# Fitting a nanobody to a helix-and-loop surface of BamE

A protein surface that mixes charged side chains with small nonpolar patches poses a problem of compensation. A binder must cover the patches closely while repaying each polar group for the water it displaces. The site considered here, on the outer membrane protein assembly factor BamE from an unclassified Luteibacter, set glutamates, lysines and glutamines beside a phenylalanine and a pair of alanines. All structures and binding effects below were estimated by modeling, and none was tested experimentally.

Target sequence, possibly a single domain: MSKLDTVSGTEVTQEKLKSFQKGKTTRQEVIAALGHPPQKSEVLGNEVWTYPFTRITAMPTSPNVSESTVFEFDKKGVLLKAYKTGGTPGKSGNPMLDAAGM

Starting nanobody (VHH): QVQLQESGGGLVQAGGSLRLSCKASGITSRIQAMTWYRQAPGKERELVALIIGGLIFNTVDSVKGRFTISRDNVQNTVYLEMNNLKPEDTAVYYCNARLEDDYPNYWGQGTQVTVSS

Backbone model:
């Protein structure tokens, strides 16, 4: 990351995303790893945390980044899903789509 | 059988330093997470620092900049380096490990850290 870039939010690389374990990682562990989520919601009684990230690059040859990392937890606070939404052209925020293609 | 042994605790003056070690033995699969917790008298056990997937090394905000977690994969040992210790850091410190293919968490017996003013 260039010092001239303007960044906001929490960057969660794909490598970091894969390090969280579905069925085992807890809310406390995600907070310790990434900090408190700026956005919380609920889907079908499950808590959903969203970590937005933006980078406005200083170099015109590097694309800007706008994406979010989403963690869904069951009622006991255990990770059910972790995935990306949004992003640059040619990538999706859905891990299944990213795993299936470029 | 997985066993965790903490060491390195003791009595130290405020502003001092300690290095805790957690040695794991009996490991039969990849360790998914190694975590330090602490428990002061009359309080709930709280997470202090963690390593997840060998990629995420972090501490909670209350000890950020003073505590550092690290790992030696050859020795199967995790370290918690504690600097600029304060009386509120006084607690029993516990190591916890979770394996990829194992349901239960494994806990050490704990090591006492006492910080006097």
């Amino acid at each position: 990351m260039s010092k001239l870039d303007t960044v906001s939010g929490t960057e969660v690389t794909q490598e970091k995303l894969k390090s969280f374990q579905k069925g085992k990682t807890t809310r406390q562990e995600v907070i310790a790893a990434l900090g408190h989520p700026p956005q919380k919601s609920e889907v079908l009684g499950n808590e959903v945390w969203t970590y937005p990230f933006t980078r406005i690059t200083a170099m015109p040859t590097s694309p800007n980044v706008s994406e979010s990392t989403v963690f869904e937890f069951d009622k006991k606070g255990v990770l059910l899903k972790a995935y990306k939404t949004g992003g640059t052209p040619g990538k999706s925020g859905n891990p299944m789509l990213d795993a299936a293609g470029m | 059988q997985v066993q965790l042994q903490e060491s390195g605790g003791g009595l130290v003056q405020a502003g001092g330093s300690l290095r805790l070690s957690c040695k794991a033995s009996g490991i039969t699969s990849r360790i998914q997470a190694m975590t330090w917790y602490r428990q002061a008298p009359g309080k709930e056990r709280e997470l202090v620092a963690l390593i997840i997937g060998g990629l995420i090394f972090n501490t909670v905000d209350s000890v950020k900049g003073r505590f550092t977690i690290s790992r030696d994969n050859v020795q199967n040992t995790v370290y918690l380096e504690m600097n600029n210790l304060k009386p509120e850091d006084t607690a029993v410190y516990y190591c916890n490990a979770r394996l990829e293919d194992d349901y239960p968490n494994y806990w050490g017996q704990g090591t006492q850290v006492t910080v006097s003013s």

Residues are numbered sequentially along each chain, without an antibody numbering scheme. Mutated residues always belong to the binder, and the partners they touch belong to BamE. A script chose the mutations, and each step was compared with the template, the best design up to that point.

At the start, the binder's CDR2 lay across BamE's helices, and CDR1 met the target's Ser19 and Gln21. CDR3 ran along the target loop carrying Gln21 and Lys24.

## The helical face and its adjoining loop

Step 1 was I52V+I56L, both in CDR2. Ile52 had rested on BamE's Ser19 and Phe20, and Ile56 on Lys16, Phe20 and Ala33. With these mutations, the complex was predicted to hold about as well as before, and the template stayed. The binder sat differently, however, with Val52 on Glu72 and Leu56 against Glu42, Val43, Asn46 and Val48. The tie therefore did not show that the original site tolerated these side chains.

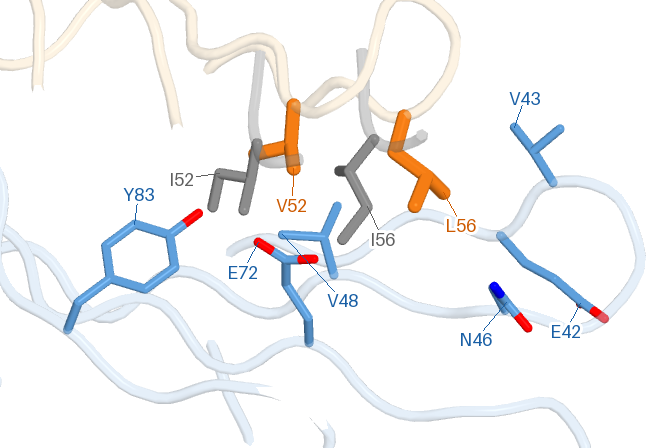
I52V+I56L near BamE's Glu42, Val43, Val48 and Glu72, with old side chains gray, new ones orange and target residues blue. The close-ups each come from a single predicted structure, whose polar contacts are dashed; the discussion ignores those that don't recur across predictions.

Step 2 made L50I+E100A. Leu50 in CDR2 had covered the target's Glu29, Ala32 and Ala33, while the backbone of Glu100 in CDR3 hydrogen-bonded to Gln21. Predicted binding surpassed the template's, and both mutations were carried forward. Ile50 kept the same partners, whereas Ala100 only grazed Gln21 and Lys24. The binder's Arg98 gained a hydrogen bond to Thr25, Asn58 settled against Ala33, and a backbone bond to Lys24 passed from Asp102 to Asp101. Better packing or the removal of an acid near BamE's Glu29 might have helped, but the effects were not separated.

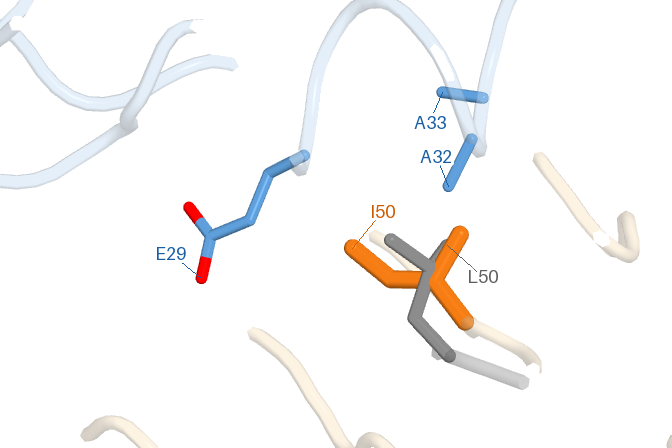
L50I beside the target's Glu29, Ala32 and Ala33.

Step 3 introduced N58I+Y103S. Asn58 in CDR2 had hydrogen-bonded to the backbone of BamE's Ala32 and Ala33, and Tyr103 in CDR3 had used its own backbone to bond with Lys24. The pair strongly disfavored binding in the model, and no reliable arrangement emerged. Isoleucine cannot replace an amide's hydrogen bonds, a plausible cost, though the serine may also have unsettled CDR3.

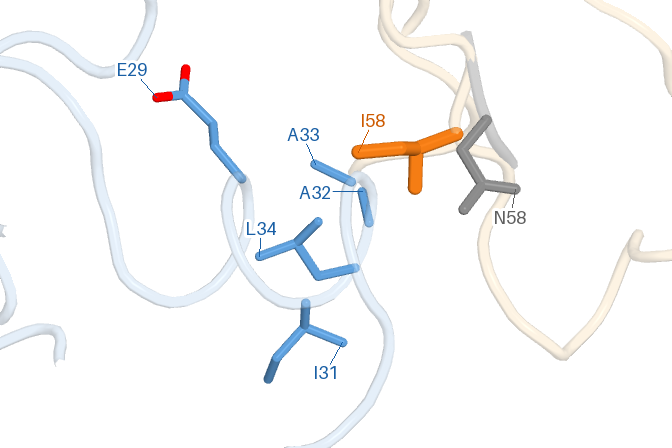
N58I beside the target's Glu29, Ala32, Ala33 and Leu34.

## The charged region around BamE's Lys24 and Glu29

Step 4 placed R98D+D101P in CDR3. Arg98 had formed a salt bridge with the target's Glu29, hydrogen-bonded to Gln21 and Thr25, and leaned on Gln21 and Lys24. Asp101 had made a backbone bond to Lys24. This combination seemed to hurt predicted binding badly, leaving the binder's placement uncertain. Aspartate would face Glu29 with a like charge, while proline restricts the backbone and lacks an amide hydrogen. Either could have been responsible.

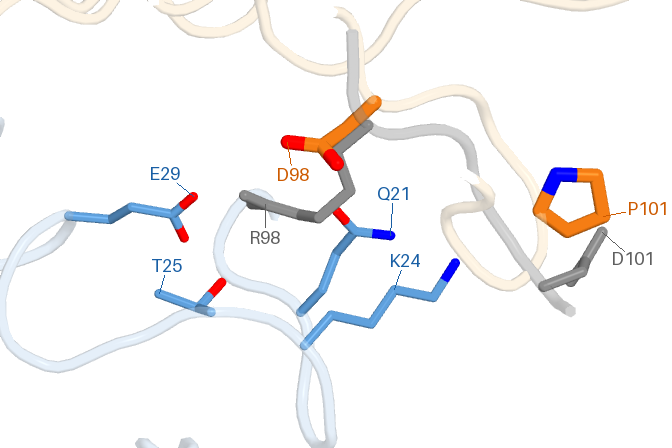
R98D+D101P near the target's Gln21, Lys24, Thr25 and Glu29.

Step 5 was T59M+R98Y. Thr59 in CDR2 had only brushed BamE's Ala32, while Arg98 held the salt bridge to Glu29 and its loop contacts. Owing to these mutations, the modeled complex weakened greatly and had no dependable geometry. Tyrosine can donate a hydrogen bond but offers no positive charge, so loss of the salt bridge was a likely contributor.

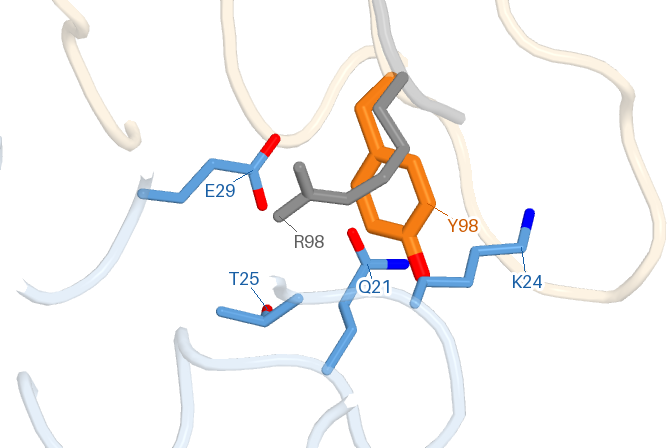
R98Y near the target's Gln21, Lys24, Thr25 and Glu29.

## The patch around BamE's Ser19, Phe20 and Ala33

Step 6 combined I52V+G53A. Ile52 had lain against the target's Ser19 and Phe20, with Gly53 just skimming Ser19. Predicted binding trailed the template's by a wide margin, and the model could not settle the binder on the target. Valine may have been too short for the patch, consistent with the relocation in step 1. Alanine could also have strained a turn that relied on glycine's flexibility.

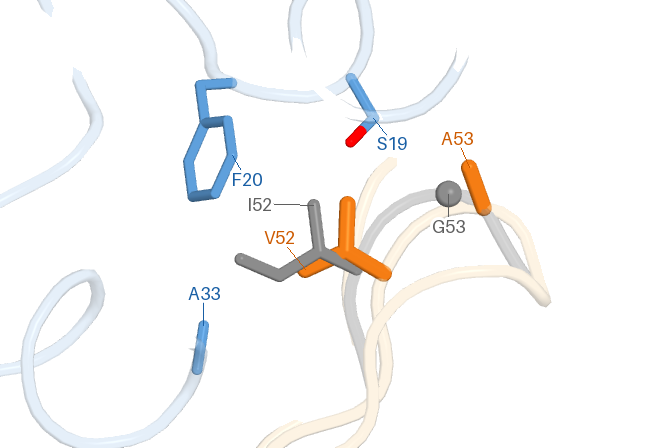
I52V+G53A near the target's Ser19, Phe20 and Ala33.

Step 7 made I56V+N58F. Ile56 had spanned BamE's Lys16, Phe20 and Ala33, and Asn58 had bonded to the backbone of Ala32 and Ala33. These CDR2 mutations were predicted to disfavor binding heavily, with no trustworthy placement. Valine shortened the nonpolar reach, and phenylalanine put a bulky ring where an amide had served the target's backbone. As in step 3, leaving that backbone unpaired was probably costly.

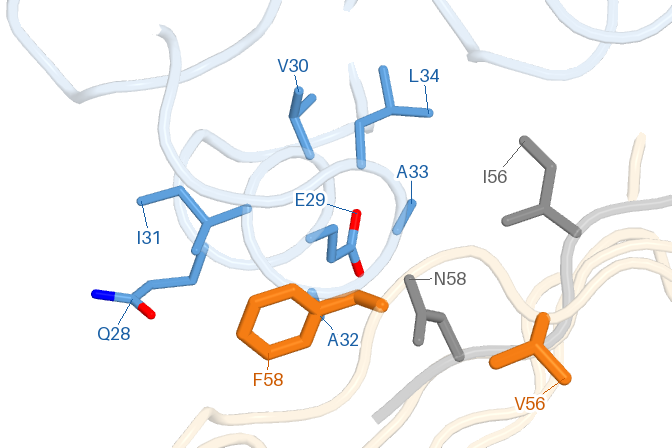
I56V+N58F beside the target's Glu29, Ala32, Ala33 and Leu34.

Step 8 introduced I56W+R98K. Ile56 had fitted among the target's Lys16, Phe20 and Ala33, while Arg98 linked Glu29 with the neighboring loop. The pair appeared to harm modeled binding severely, and the complex was poorly defined. Tryptophan may have been too large. Lysine kept the charge but lacked arginine's broad hydrogen-bonding head, although its own effect could not be told from the tryptophan's.

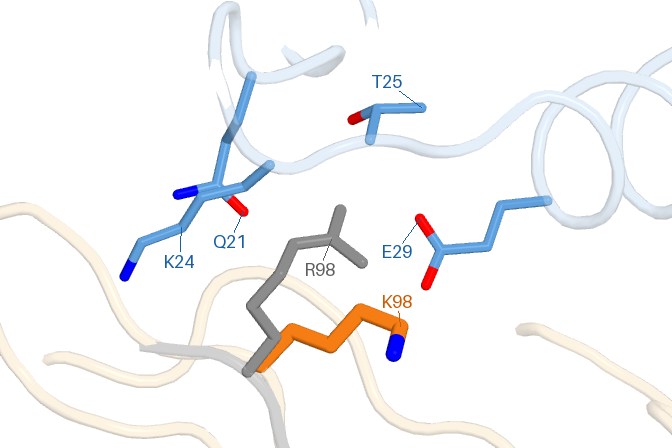
R98K near the target's Gln21, Lys24, Thr25 and Glu29.

Step 9 was Q32N+I52L. In the template, Gln32 in CDR1 had simply rested on BamE's Gln21, and Ile52 on Ser19 and Phe20. Owing to the pair, the predicted complex strengthened greatly, and this became the template. Asn32 hydrogen-bonded to Gln21 and to the backbone of Ser19, while Leu52 kept isoleucine's partners. The binder's Ala100 gained a backbone bond to Lys24, though Arg98 lost its bonds to Gln21 and Thr25, and Leu55 its contact with Lys16. The shorter amide and differently branched leucine may together have seated the binder better around Ser19.

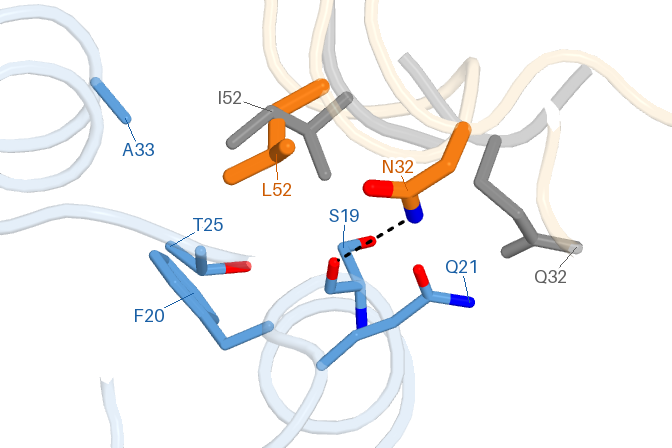
Q32N+I52L beside the target's Ser19, Phe20 and Gln21.

## The CDR2 footprint from BamE's Glu15 to Ala33

Step 10 made R30Y+I50S. Arg30 in CDR1 had made only glancing contact with the target's Gln21, whereas Ile50 covered Glu29, Ala32 and Ala33. Predicted binding fell far behind the template's, without a credible bound arrangement. A small, polar serine would probably leave the alanines poorly covered, though the tyrosine's share was unknown.

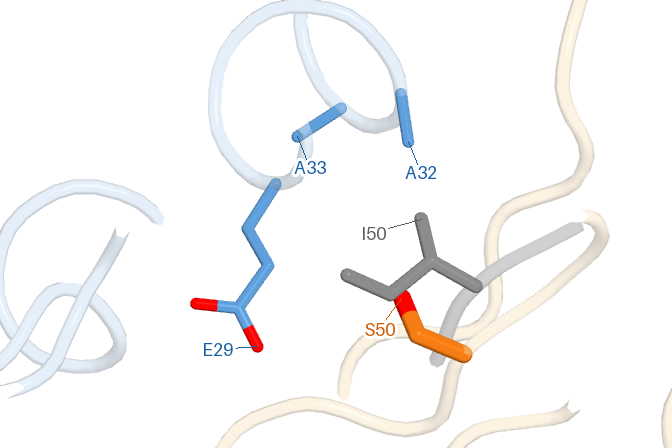
I50S beside the target's Glu29, Ala32 and Ala33.

Step 11 combined L52T+L55H. Leu52 had contacted BamE's Ser19 and Phe20, and Leu55 had lain along Glu15. In the model, these mutations strongly disfavored binding and left the binder's position unresolved. Both made a nonpolar face more polar. Threonine also shares valine's short, branched shape, which again suggested that position 52 needed more reach.

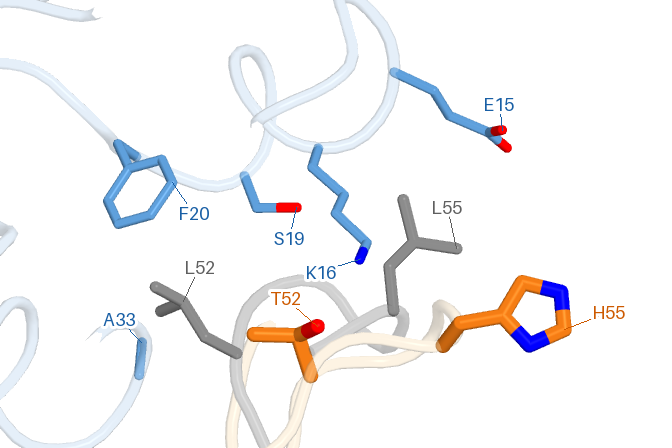
L52T+L55H near the target's Glu15, Lys16, Ser19 and Phe20.

Step 12 introduced I50M+D101F. Ile50 had sat on the target's Glu29, Ala32 and Ala33, and Asp101 had scarcely met Lys24. The pair seemed to hurt predicted binding greatly, although the binder stayed at the site. Met50 kept the same partners, Phe101 lay against Lys24, and the backbones of Phe101 and Tyr103 bonded to that lysine. Meanwhile, the binder's Ile56 left Phe20, Val60 left Ala32, and Asn58 shifted its packing from Ala33 to Ala32. Gains along the loop may have come at the expense of CDR2's fit, but the contacts did not fully explain so large a drop.

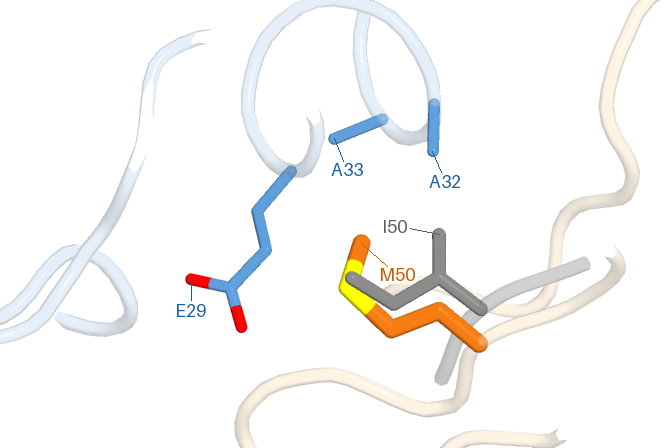
I50M beside the target's Glu29, Ala32 and Ala33.

Step 13 was G53T+L55F. Gly53 had lightly touched BamE's Ser19, and Leu55 had leaned on Glu15. With these mutations, the computed complex weakened sharply and its geometry became uncertain. Threonine may have distorted the CDR2 turn, or the rigid ring may have fitted poorly against Glu15.

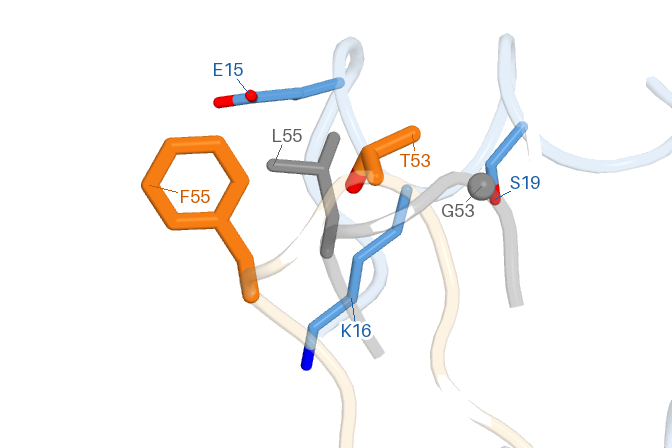
G53T+L55F near the target's Glu15, Lys16 and Ser19.

Step 14 made L52Y+G53I. Leu52 had covered the target's Ser19 and Phe20, with Gly53 at the fringe of Ser19. Expected binding trailed far behind the template's, and no convincing complex formed in the model. Added bulk probably crowded the patch. Every replacement of Gly53 had fared badly, though always beside a second mutation.

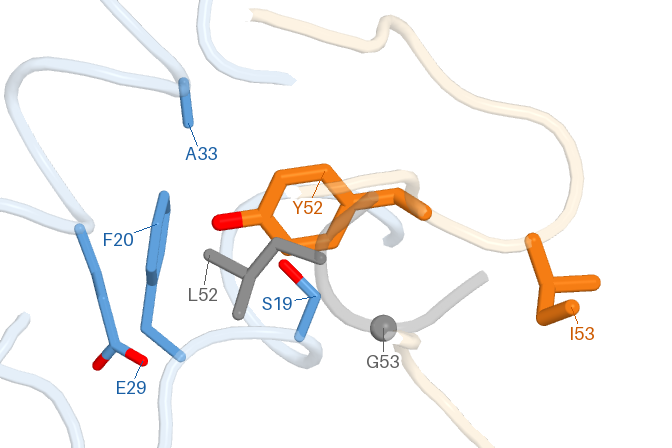
L52Y+G53I near the target's Ser19, Phe20, Glu29 and Ala33.

## BamE's Gln21–Lys24 loop and the neighboring helix

Step 15 placed A100T+N105H in CDR3. Ala100 had bonded through its backbone to the target's Lys24, and Asn105 had no consistent partner. The pair favored binding in the model and was carried into the template. The backbone of Thr100 bonded to both Gln21 and Lys24, Arg98 regained its hydrogen bond to Gln21, and His105 just reached Glu29. Threonine's branching may have steadied a suitable loop shape, though a contribution from histidine could not be excluded.

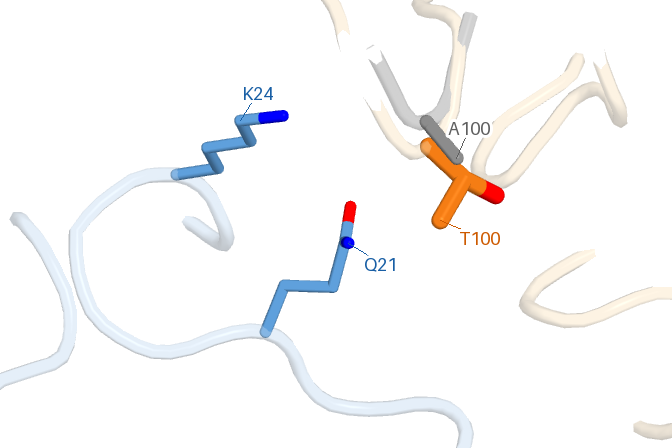
A100T beside the target's Gln21 and Lys24.

Step 16 combined N32Q+R98Y. Asn32 had bonded to the backbone of BamE's Ser19 and rested on Gln21. Arg98 had paired with Glu29, bonded to Gln21 and lain against Lys24. These mutations seemed very damaging to predicted binding, and the binder could not be placed reliably. Glutamine at 32 had been compatible with this site earlier, whereas tyrosine at 98 also accompanied the loss in step 5, making it the likelier cause.

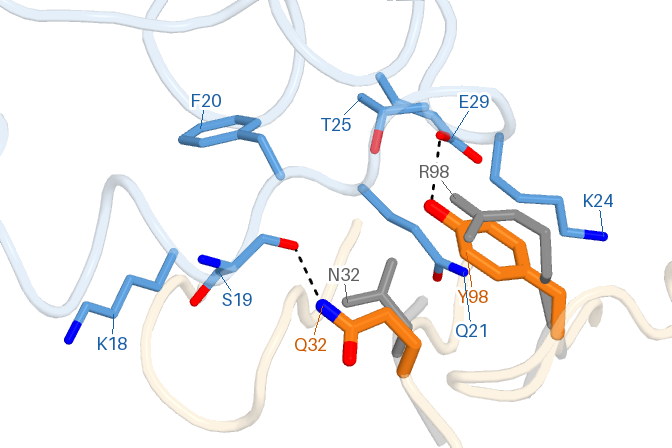
N32Q+R98Y near the target's Ser19, Gln21, Lys24 and Glu29.

Step 17 introduced I50F+D101Q. Ile50 had covered the target's Glu29, Ala32 and Ala33, while Asp101 lay at the edge of Lys24. Owing to the pair, the modeled complex weakened drastically and lacked a clear orientation. Phenylalanine may have been too bulky against the helix, and glutamine removed a negative charge near the lysine.

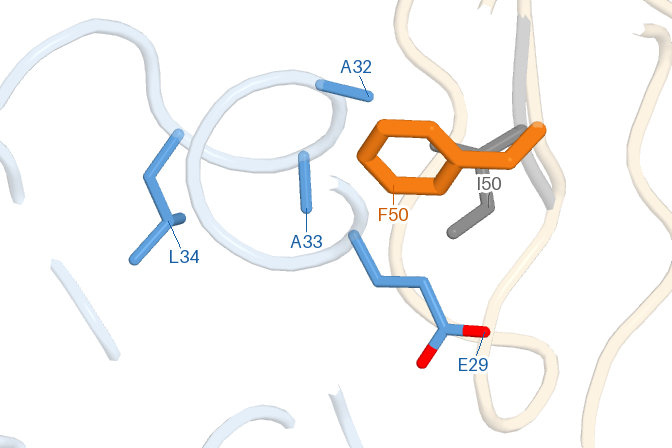
I50F beside the target's Glu29, Ala32, Ala33 and Leu34.

## The interface as a whole

The best design came from step 15 and differed from the start by Q32N+L50I+I52L+E100T+N105H. It was predicted to bind far better than the starting nanobody, with a confidently modeled interface.

Final nanobody: QVQLQESGGGLVQAGGSLRLSCKASGITSRINAMTWYRQAPGKERELVAIILGGLIFNTVDSVKGRFTISRDNVQNTVYLEMNNLKPEDTAVYYCNARLTDDYPHYWGQGTQVTVSS

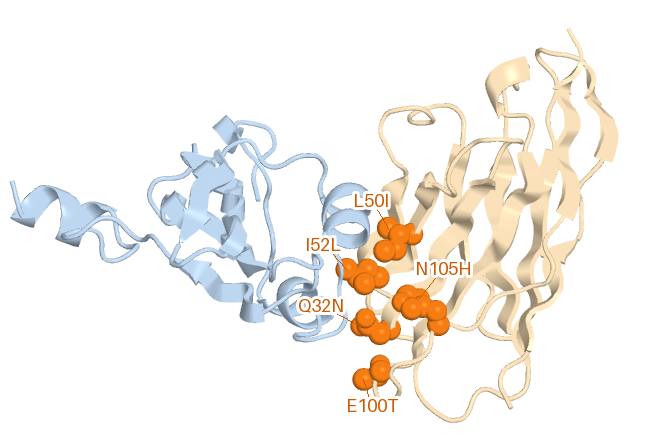
The final complex, with BamE pale blue, the binder pale orange and side chains that differ from the start as orange spheres.

The predictions favored medium-sized, branched nonpolar side chains over BamE's helical face. The binder's Ile50 covered Glu29, Ala32 and Ala33, Leu52 met Ser19 and Phe20, and Ile56 joined Lys16, Phe20 and Ala33. At the margins, Leu55 lay on Glu15, and framework residues Leu47 and Val60 both reached Ala32.

Around that packing, the models favored well-placed polar groups: the binder's Asn32 for the backbone of BamE's Ser19, Asn58 for the backbone of Ala33, and Arg98 for Glu29 and Gln21. The target loop was best served by CDR3 backbone bonds, from Thr100 to Gln21 and Lys24 and from Asp102 to Lys24, with Tyr103 resting on that lysine.

The predictions argued against aromatic or shorter side chains at binder positions 50, 52 and 56, polar ones at 50 and 52, and nonpolar ones at 58. Replacements of Arg98, even by lysine, and of Gly53, Leu55 or Asp101 appeared only in variants with much weaker predicted binding. Because mutations always came in pairs, these preferences remain inferences, firmest where the same pattern recurred with different partners.